# Reading an antibody interface with a DUF3489 protein

A lysine at the start of a short loop, with glutamates to either side and a hydrophobic helix face nearby, marks this site on a DUF3489 domain-containing protein from Alphaproteobacteria. The binder is an antibody Fv with a heavy chain (HC) and a light chain (LC).

Target sequence: MSTTESTSSVRPKPSSKLGIVLALLEKPQGASLAELVEVTGWLPHTTRAALTSLRKRGCAVVSEKAEGGGASVYRVRAEAA

Starting design: VH: EVKLLESGPGLVAPSESLSITCTISGFSLTDNDVSWIRQPPGKGLEWLGVILKNGNTKFNSLFKSRLSITRDNSKSQVFLEMDSLQTDDTAMYYCAKETSSKSSLYWGQGTSVTVSS VL: EIVMTQSPKFMSTSIGDRVNITCKATQNVRLLVTWYQQKPGQSPQALIFLASQRDTGVPARFTGSGSGTDFTLTINNVKSEDLADYFCLQSREYPLTFGSGTKLEIK

This is the structural model for those sequences.
């Protein structure tokens, strides 16, 4: 029986590329897909999959349309202040 | 090649206004945020504010009442204006490009401003 | 505002030594810390971004570690060209705030 799946890895390791993606999403202005691609060196599809992986880990990844109709900005919603 | 070059008055009398121009090359102001930072002699660095790529500004609350940050995208220039200078506003003033994929600053060379009667 | 407390303020060291410089944040800044080097008469240059990532051209003897509130810049095998001021920046929230700096002297 395995009920211990649980609590072991909510946040990715800080030094991993997934951890770096999360860090950029935590900036005040968030990050675009292009910025995430630049820092990781991943393909855009792989980078979008990383956003899904972060959501599965419990990170509140949201997207917002950039003003002026530009590329979407992604961020992790912080606790309400 | 990314470059930022600050140009200011050098010497300003107390109670007067400061105007500094940051001329940039190698990047677009509509794609990048530009911050202003100062370094008083023998003291730590102070972030003054930012003009975001969308043109909106954010200011350090300590300076907000006397700061203005504007830009001219066609001239590749960002402008810092500060009112009511006092001697403790003497500092090296920098503009810096925020590198979004690193969450870090790329600094200009700085311009020295002395506030003295 | 997030205060970054940096130590030591001054450090005198010998060529070949290992140096640790720390920054402590008053709030959780995740990985959003950059370390800068400012050589005399120059503007700051980034060494380490996102707490641990070396910037382009930075020697491997510079390393960064930490997350959350406690961050360390380590200089292994100090060289004479490392004479500089060093400081951290948090970019988790505005206003951006800096550590007070560390002046590194080489004996």
């Amino acid at each position: 029986m395995s009920t211990t799946e649980s609590t072991s890895s909510v946040r990715p390791k800080p030094s991993s590329k997934l951890g770096i993606v999360l860090a950029l999403l935590e900036k005040p202005q968030g990050a675009s897909l292009a910025e995430l691609v630049e820092v990781t060196g991943w393909l855009p599809h792989t980078t979008r999959a990383a956003l899904t992986s972060l959501r599965k880990r419990g990170c509140a990844v949201v997207s917002e349309k950039a003003e002026g109709g530009g590329a979407s900005v992604y961020r992790v919603r912080a606790e309400a202040a | 090649e990314v470059k930022l070059l600050e140009s200011g008055p050098g010497l300003v009398a107390p109670s007067e206004s400061l105007s500094i121009t940051c001329t940039i090359s190698g990047f677009s102001l509509t794609d990048n945020d530009v911050s202003w930072i100062r370094q008083p002699p023998g003291k730590g660095l102070e972030w003054l504010g930012v003009i975001l790529k969308n043109g909106n500004t954010k200011f350090n609350s300590l300076f907000k009442s006397r700061l203005s940050i504007t830009r001219d995208n066609s001239k590749s220039q960002v402008f810092l204006e500060m009112d009511s200078l006092q001697t403790d506003d003497t500092a090296m003033y920098y503009c810096a490009k925020e590198t979004s994929s690193k969450s870090s600053l790329y600094w200009g060379q700085g311009t020295s401003v002395t506030v003295s009667s | 505002e997030i205060v970054m407390t940096q130590s030591p303020k001054f450090m005198s060291t010998s060529i070949g030594d290992r140096v640790n410089i720390t920054c402590k944040a008053t709030q959780n800044v995740r990985l959003l810390v950059t370390w800068y080097q400012q050589k005399p008469g120059q503007s700051p240059q980034a060494l380490i971004f996102l707490a641990s990532q070396r910037d382009t051209g930075v020697p491997a003897r510079f390393t960064g570690s930490g997350s959350g509130t406690d961050f360390t810049l380590t200089i292994n095998n100090v060289k004479s060209e490392d004479l500089a001021d060093y400081f951290c920046l948090q970019s988790r929230e505005y206003p951006l705030t800096f550590g007070s700096g560390t002046k590194l002297e080489i004996k």

Numbering runs sequentially along each chain rather than following an antibody scheme. All structures are predicted, and each outcome comes from comparing computed interfaces, not from measurement. Every candidate is built on and compared with the baseline, the best design so far.

## 1. HC Lys53→Arg + HC Ser100→Asp

HC Lys53 grazes target Glu35, while HC Ser100 hydrogen-bonds to that glutamate and makes a backbone hydrogen bond with target Lys27. What happens when they become arginine and aspartate?

The candidate ranks far worse, and no reliable complex emerges. Aspartate may be repelled by target Glu35, though the two mutations cannot be judged separately.

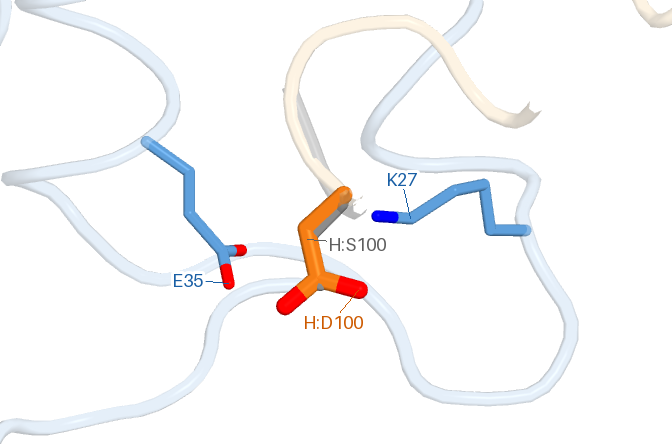
HC Ser100→Asp, with the old side chain in gray, the new one in orange, and target Lys27 and Glu35 in blue. Here and below, any dashes link polar atoms that lie close in one sampled model; the discussion ignores those that don't recur across predictions.

## 2. LC Gln53→Phe

LC Gln53, in CDR-L2, rests against target Ile20. How does phenylalanine fare beside this hydrophobic residue?

It gives a far poorer predicted binder that cannot be placed on the target with confidence. The pairing looks chemically reasonable, and there are no contacts to explain the result.

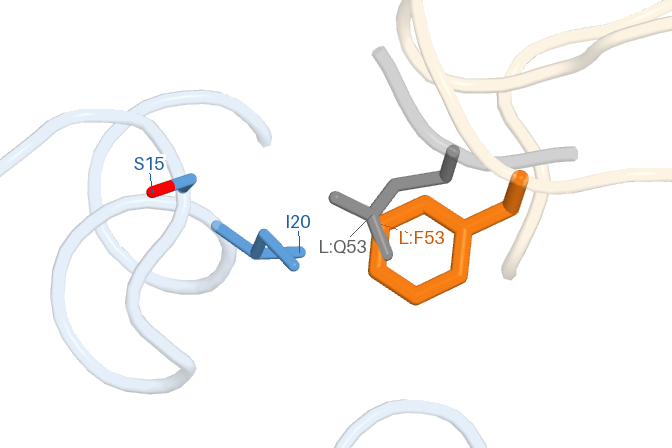
LC Gln53→Phe with target Ser15 and Ile20.

## 3. LC Arg92→Leu

In CDR-L3, LC Arg92 hydrogen-bonds to the backbone of target Glu26. What does leucine do here?

The design is predicted to bind far more weakly, and its position on the target is uncertain. A leucine side chain cannot donate a hydrogen bond, so the mutation probably removes an anchor.

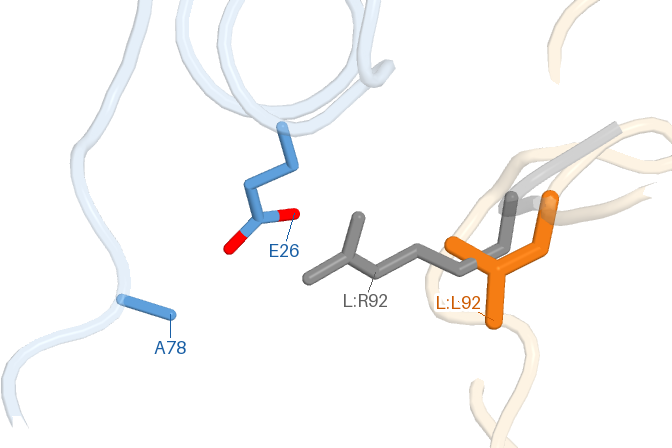
LC Arg92→Leu with target Glu26 and Ala78.

## 4. HC Ser103→Gly

HC Ser103, in CDR-H3, lies against target Lys27. What follows when glycine removes its side chain?

The ranking is essentially unchanged, and the baseline keeps serine. Glycine only brushes target Leu24 and Lys27, suggesting that the serine's packing adds little in this design.

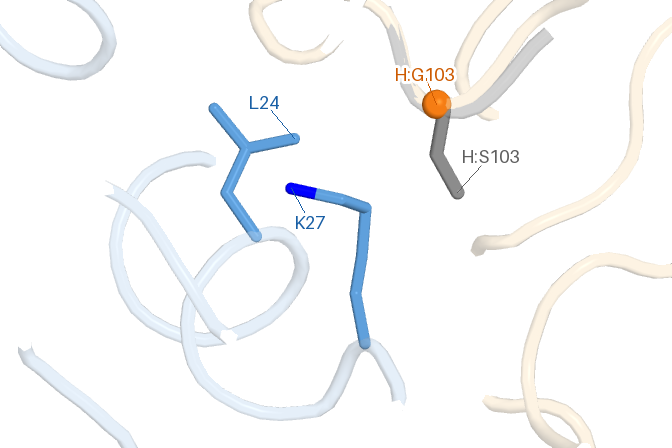
HC Ser103→Gly with target Leu24 and Lys27.

## 5. HC Ser100→Trp + LC Arg92→Ile

HC Ser100 hydrogen-bonds with target Lys27 and Glu35, and LC Arg92 with the backbone of target Glu26. How do two hydrophobic replacements compare?

They rank far worse, with no dependable binding geometry. Losing the arginine could be enough, as in candidate 3, so the effect of the bulky tryptophan remains unknown.

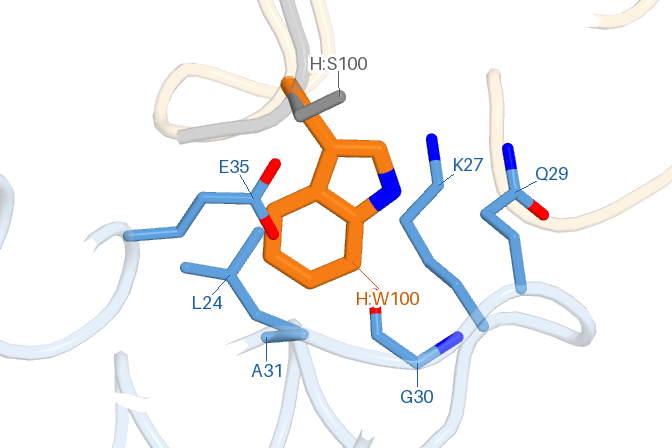
HC Ser100→Trp with target Lys27, Gln29, Ala31 and Glu35.

## 6. LC Arg30→Pro + LC Leu31→Phe

In CDR-L1, LC Arg30 forms salt bridges with target Glu26 and Glu79 but sits near the like-charged target Arg11. LC Leu31 contacts target Pro14 and Ala23. What comes of introducing proline and phenylalanine?

Predicted binding is far weaker, and the complex is poorly defined. Proline cannot form salt bridges and restricts the backbone, while phenylalanine needs more room. Either could contribute.

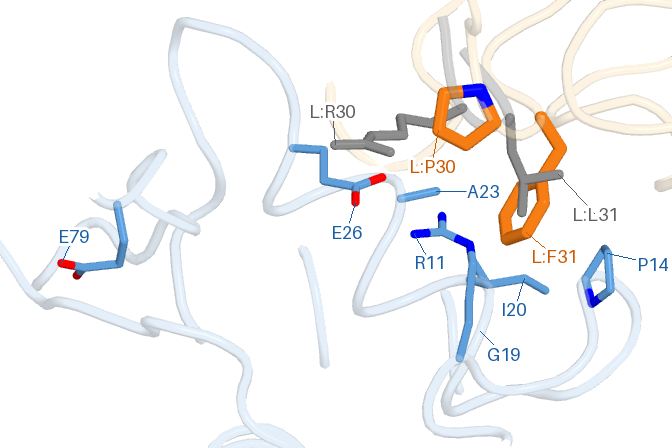
LC Arg30→Pro + LC Leu31→Phe with target Arg11, Pro14, Ala23, Glu26 and Glu79.

## 7. HC Lys53→Asp

HC Lys53, in CDR-H2, makes only marginal contact with target Glu35. What does reversing its charge do?

The candidate ranks worse. Aspartate finds no consistent partner, and a loose attraction to the acidic target helix may have turned into repulsion.

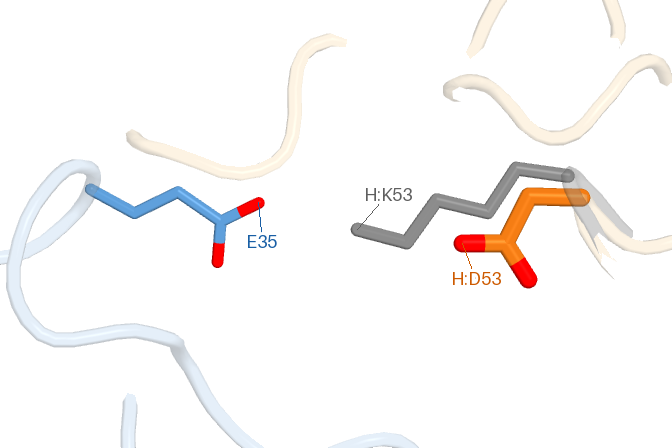
HC Lys53→Asp with target Glu35.

## 8. LC Leu96→Tyr

LC Leu96, in CDR-L3, has no stable contact with the target. How does the design respond to tyrosine?

It is a better predicted binder and becomes the baseline. Tyrosine just reaches target Pro28. Its longer, polar-tipped side chain may complement the target loop, although so light a contact is only a partial explanation.

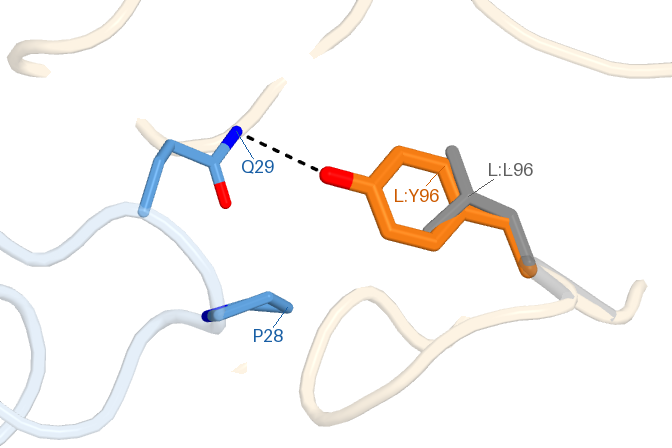
LC Leu96→Tyr with target Pro28 and Gln29.

## 9. LC Arg92→Gln

LC Arg92 donates a hydrogen bond to the backbone of target Glu26. What if glutamine, another donor, takes its place?

This ranks far worse and yields no trustworthy complex. With leucine also faring badly, the position seems to need arginine's reach or charge, beyond simple polarity.

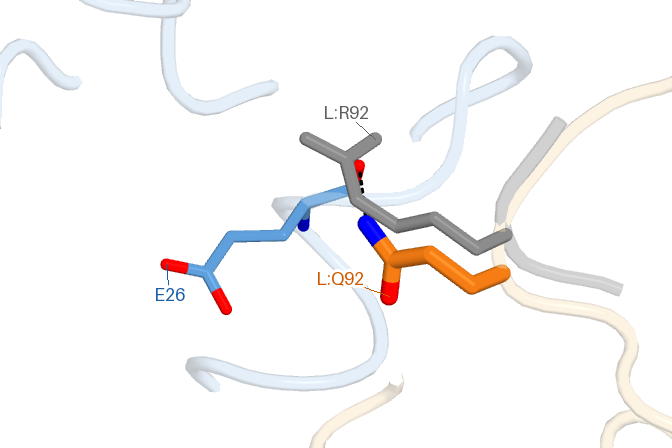
LC Arg92→Gln with target Glu26.

## 10. LC Gln53→Phe

LC Gln53 still contacts target Ile20. How does phenylalanine fare now that the baseline carries LC Tyr96?

Again the design is predicted to bind far more weakly. This time the ring is modelled against target Ile20, so the local contact does not explain the drop.

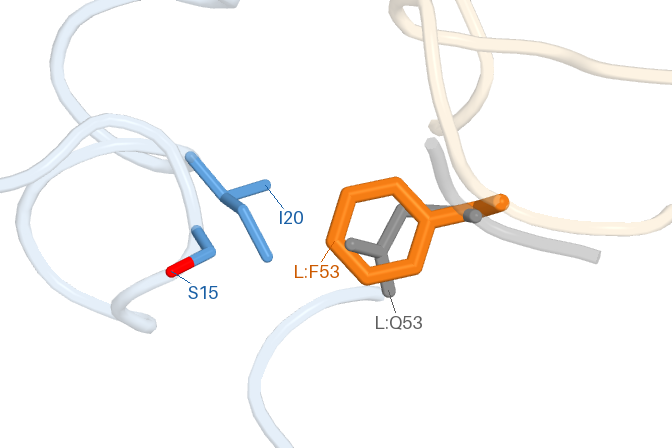
LC Gln53→Phe beside target Ser15 and Ile20.

## 11. HC Glu98→Asp + LC Leu32→Asp

HC Glu98, in CDR-H3, lightly touches target Lys27, and LC Leu32, in CDR-L1, lies against target Glu26 and Lys27. What do two aspartates near the lysine do?

They make a far poorer predicted binder. LC Asp32 still meets target Lys27, but HC Asp98 has no steady partner. Although some contacts appear elsewhere, HC Ser100 loses its backbone bond with target Lys27, and LC Tyr94 leaves target Pro28. Shorter reach at HC 98 or a new negative charge near target Glu26 could be responsible.

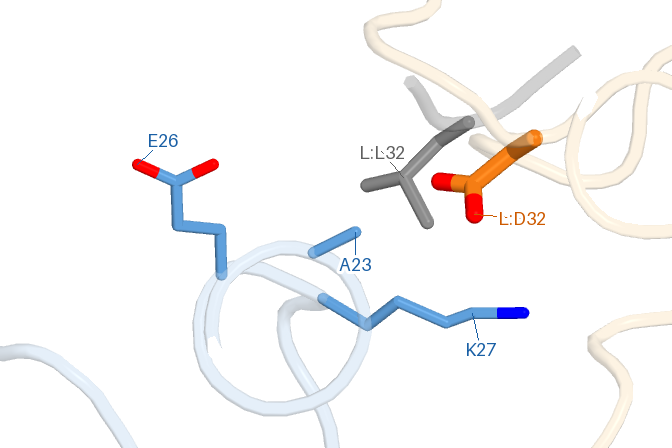
LC Leu32→Asp with target Ala23, Glu26 and Lys27.

## 12. HC Lys53→Tyr

HC Lys53 remains just within reach of target Glu35. What is the effect of a neutral aromatic residue?

The design ranks far worse, and tyrosine makes no lasting target contact. Both tyrosine and aspartate remove a positive charge that may be useful, but the contacts do not account for a loss this large.

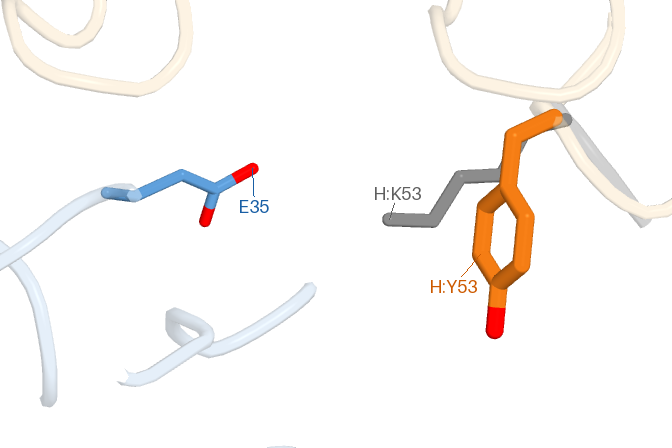
HC Lys53→Tyr with target Glu35.

## 13. HC Ser100→Ile + LC Gln53→Phe

HC Ser100 hydrogen-bonds with target Lys27 and Glu35, while LC Gln53 touches target Ile20. What happens when both turn hydrophobic?

The pair is predicted to bind more tightly, and both mutations enter the baseline. HC Ile100 trades the hydrogen bonds for packing against target Gln29, Ala31 and Glu35, and LC Phe53 rests on target Ile20. Target Lys27 gains a salt bridge from HC Glu98 and a hydrogen bond from HC Ser103. LC Leu31 shifts from target Ala23 to Ile20, and some LC packing on target Leu24 and Glu26 is lost.

Only the isoleucine distinguishes this design from candidate 10, so it makes the difference here, perhaps by reseating CDR-H3. Whether phenylalanine helps alongside it is untested.

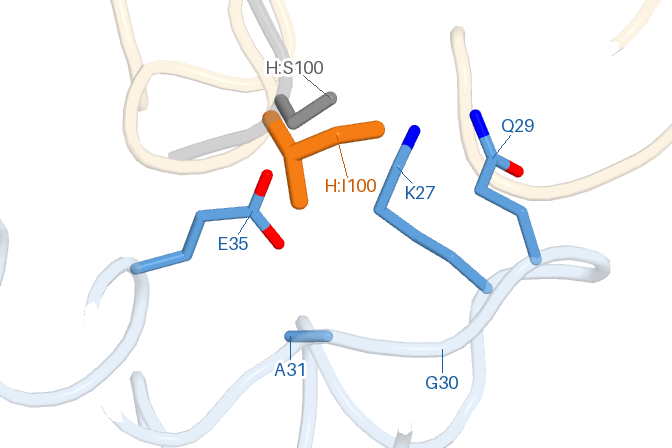
HC Ser100→Ile with target Lys27, Gln29, Ala31 and Glu35.

## 14. LC Leu31→Phe

LC Leu31 now sits against target Pro14 and Ile20. How does a larger, aromatic side chain compare?

It ranks worse. The ring keeps target Pro14 but exchanges Ile20 for Lys13. Despite a few new contacts elsewhere, HC Ile100 loses target Gln29 and Ala31, suggesting that the added bulk shifts the whole interface.

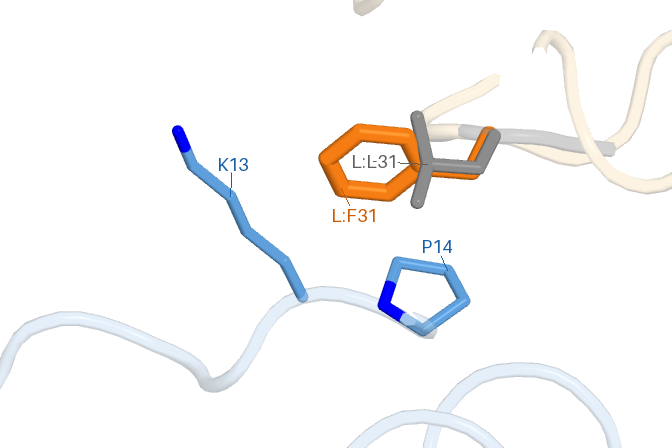
LC Leu31→Phe with target Lys13 and Pro14, the old binder overlaid on the new pose.

## 15. LC Leu31→Ile

Isoleucine matches leucine in size but branches closer to the backbone. What does it change where LC Leu31 meets target Pro14 and Ile20?

The result is a better predicted binder, which becomes the baseline. Isoleucine keeps both contacts and adds target Ala23. Its shape probably fits this hydrophobic patch more closely than that of leucine or phenylalanine.

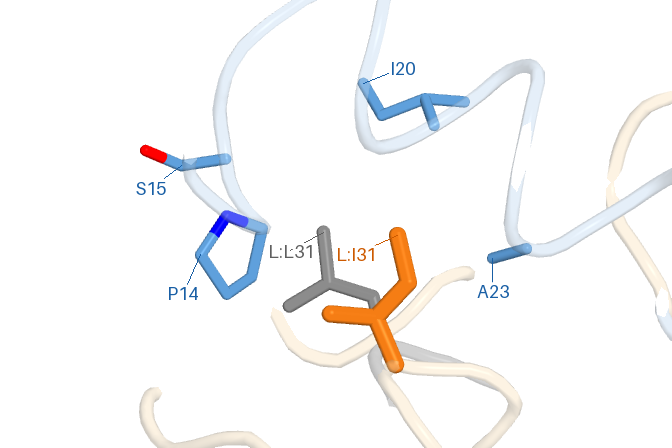
LC Leu31→Ile with target Pro14, Ile20 and Ala23.

## 16. HC Glu98→Gln

HC Glu98 forms a salt bridge with target Lys27 and a hydrogen bond with target Gln29. What happens with glutamine, similar in shape but neutral?

The candidate ranks far worse, with no convincing placement on the target. Because length is preserved, the missing negative charge is the likely cause.

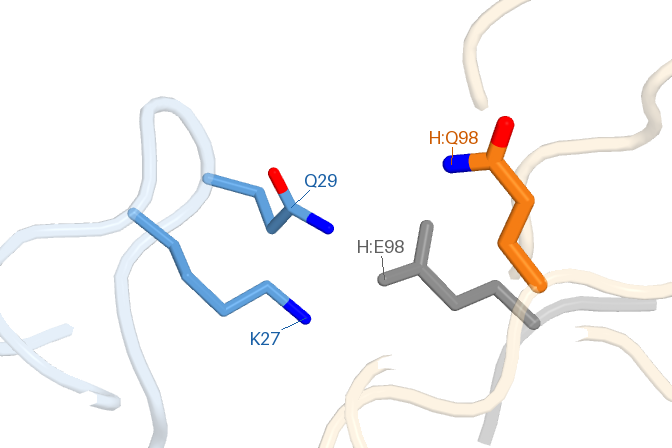
HC Glu98→Gln with target Lys27 and Gln29.

## What this target wants

The best design is candidate 15, carrying HC Ser100→Ile + LC Leu31→Ile + LC Gln53→Phe + LC Leu96→Tyr. It ranks far better than the start, and its interface is confidently predicted.

Final design: VH: EVKLLESGPGLVAPSESLSITCTISGFSLTDNDVSWIRQPPGKGLEWLGVILKNGNTKFNSLFKSRLSITRDNSKSQVFLEMDSLQTDDTAMYYCAKETISKSSLYWGQGTSVTVSS VL: EIVMTQSPKFMSTSIGDRVNITCKATQNVRILVTWYQQKPGQSPQALIFLASFRDTGVPARFTGSGSGTDFTLTINNVKSEDLADYFCLQSREYPYTFGSGTKLEIK

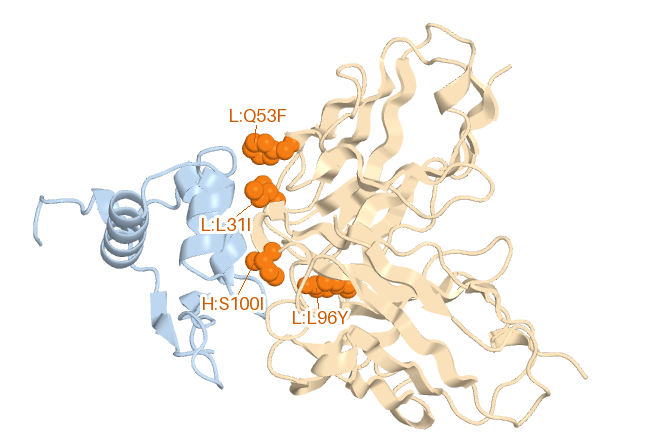
The final complex, with the target in pale blue, the binder in pale orange and the mutated side chains as orange spheres.

The predictions favor surrounding target Lys27 and Gln29 with polar partners. In the final model, the negatively charged HC Glu98 engages both, and LC Tyr96 now hydrogen-bonds to both. HC Ser103 and the backbone of LC Ser91 also bond to the lysine, and HC Asp33 to the glutamine.

Around the target's glutamates, they favor positive charges and hydrogen-bond donors: LC Arg92 at the backbone of Glu26, LC Arg30 at its side chain, HC Lys53 near Glu35 and HC Ser101 at Glu38. Of these, only LC Arg92 and HC Lys53 are supported by single mutations.

For packing, they favor isoleucine at LC 31, against target Pro14, Ile20 and Ala23, and at HC 100, against target Gln29, Ala31 and Glu35. They disfavor neutralizing HC Glu98, replacing LC Arg92, removing the positive charge at HC 53 and placing phenylalanine at LC 31. Phenylalanine at LC 53 ranks well only together with HC Ile100, so it should not be borrowed on its own.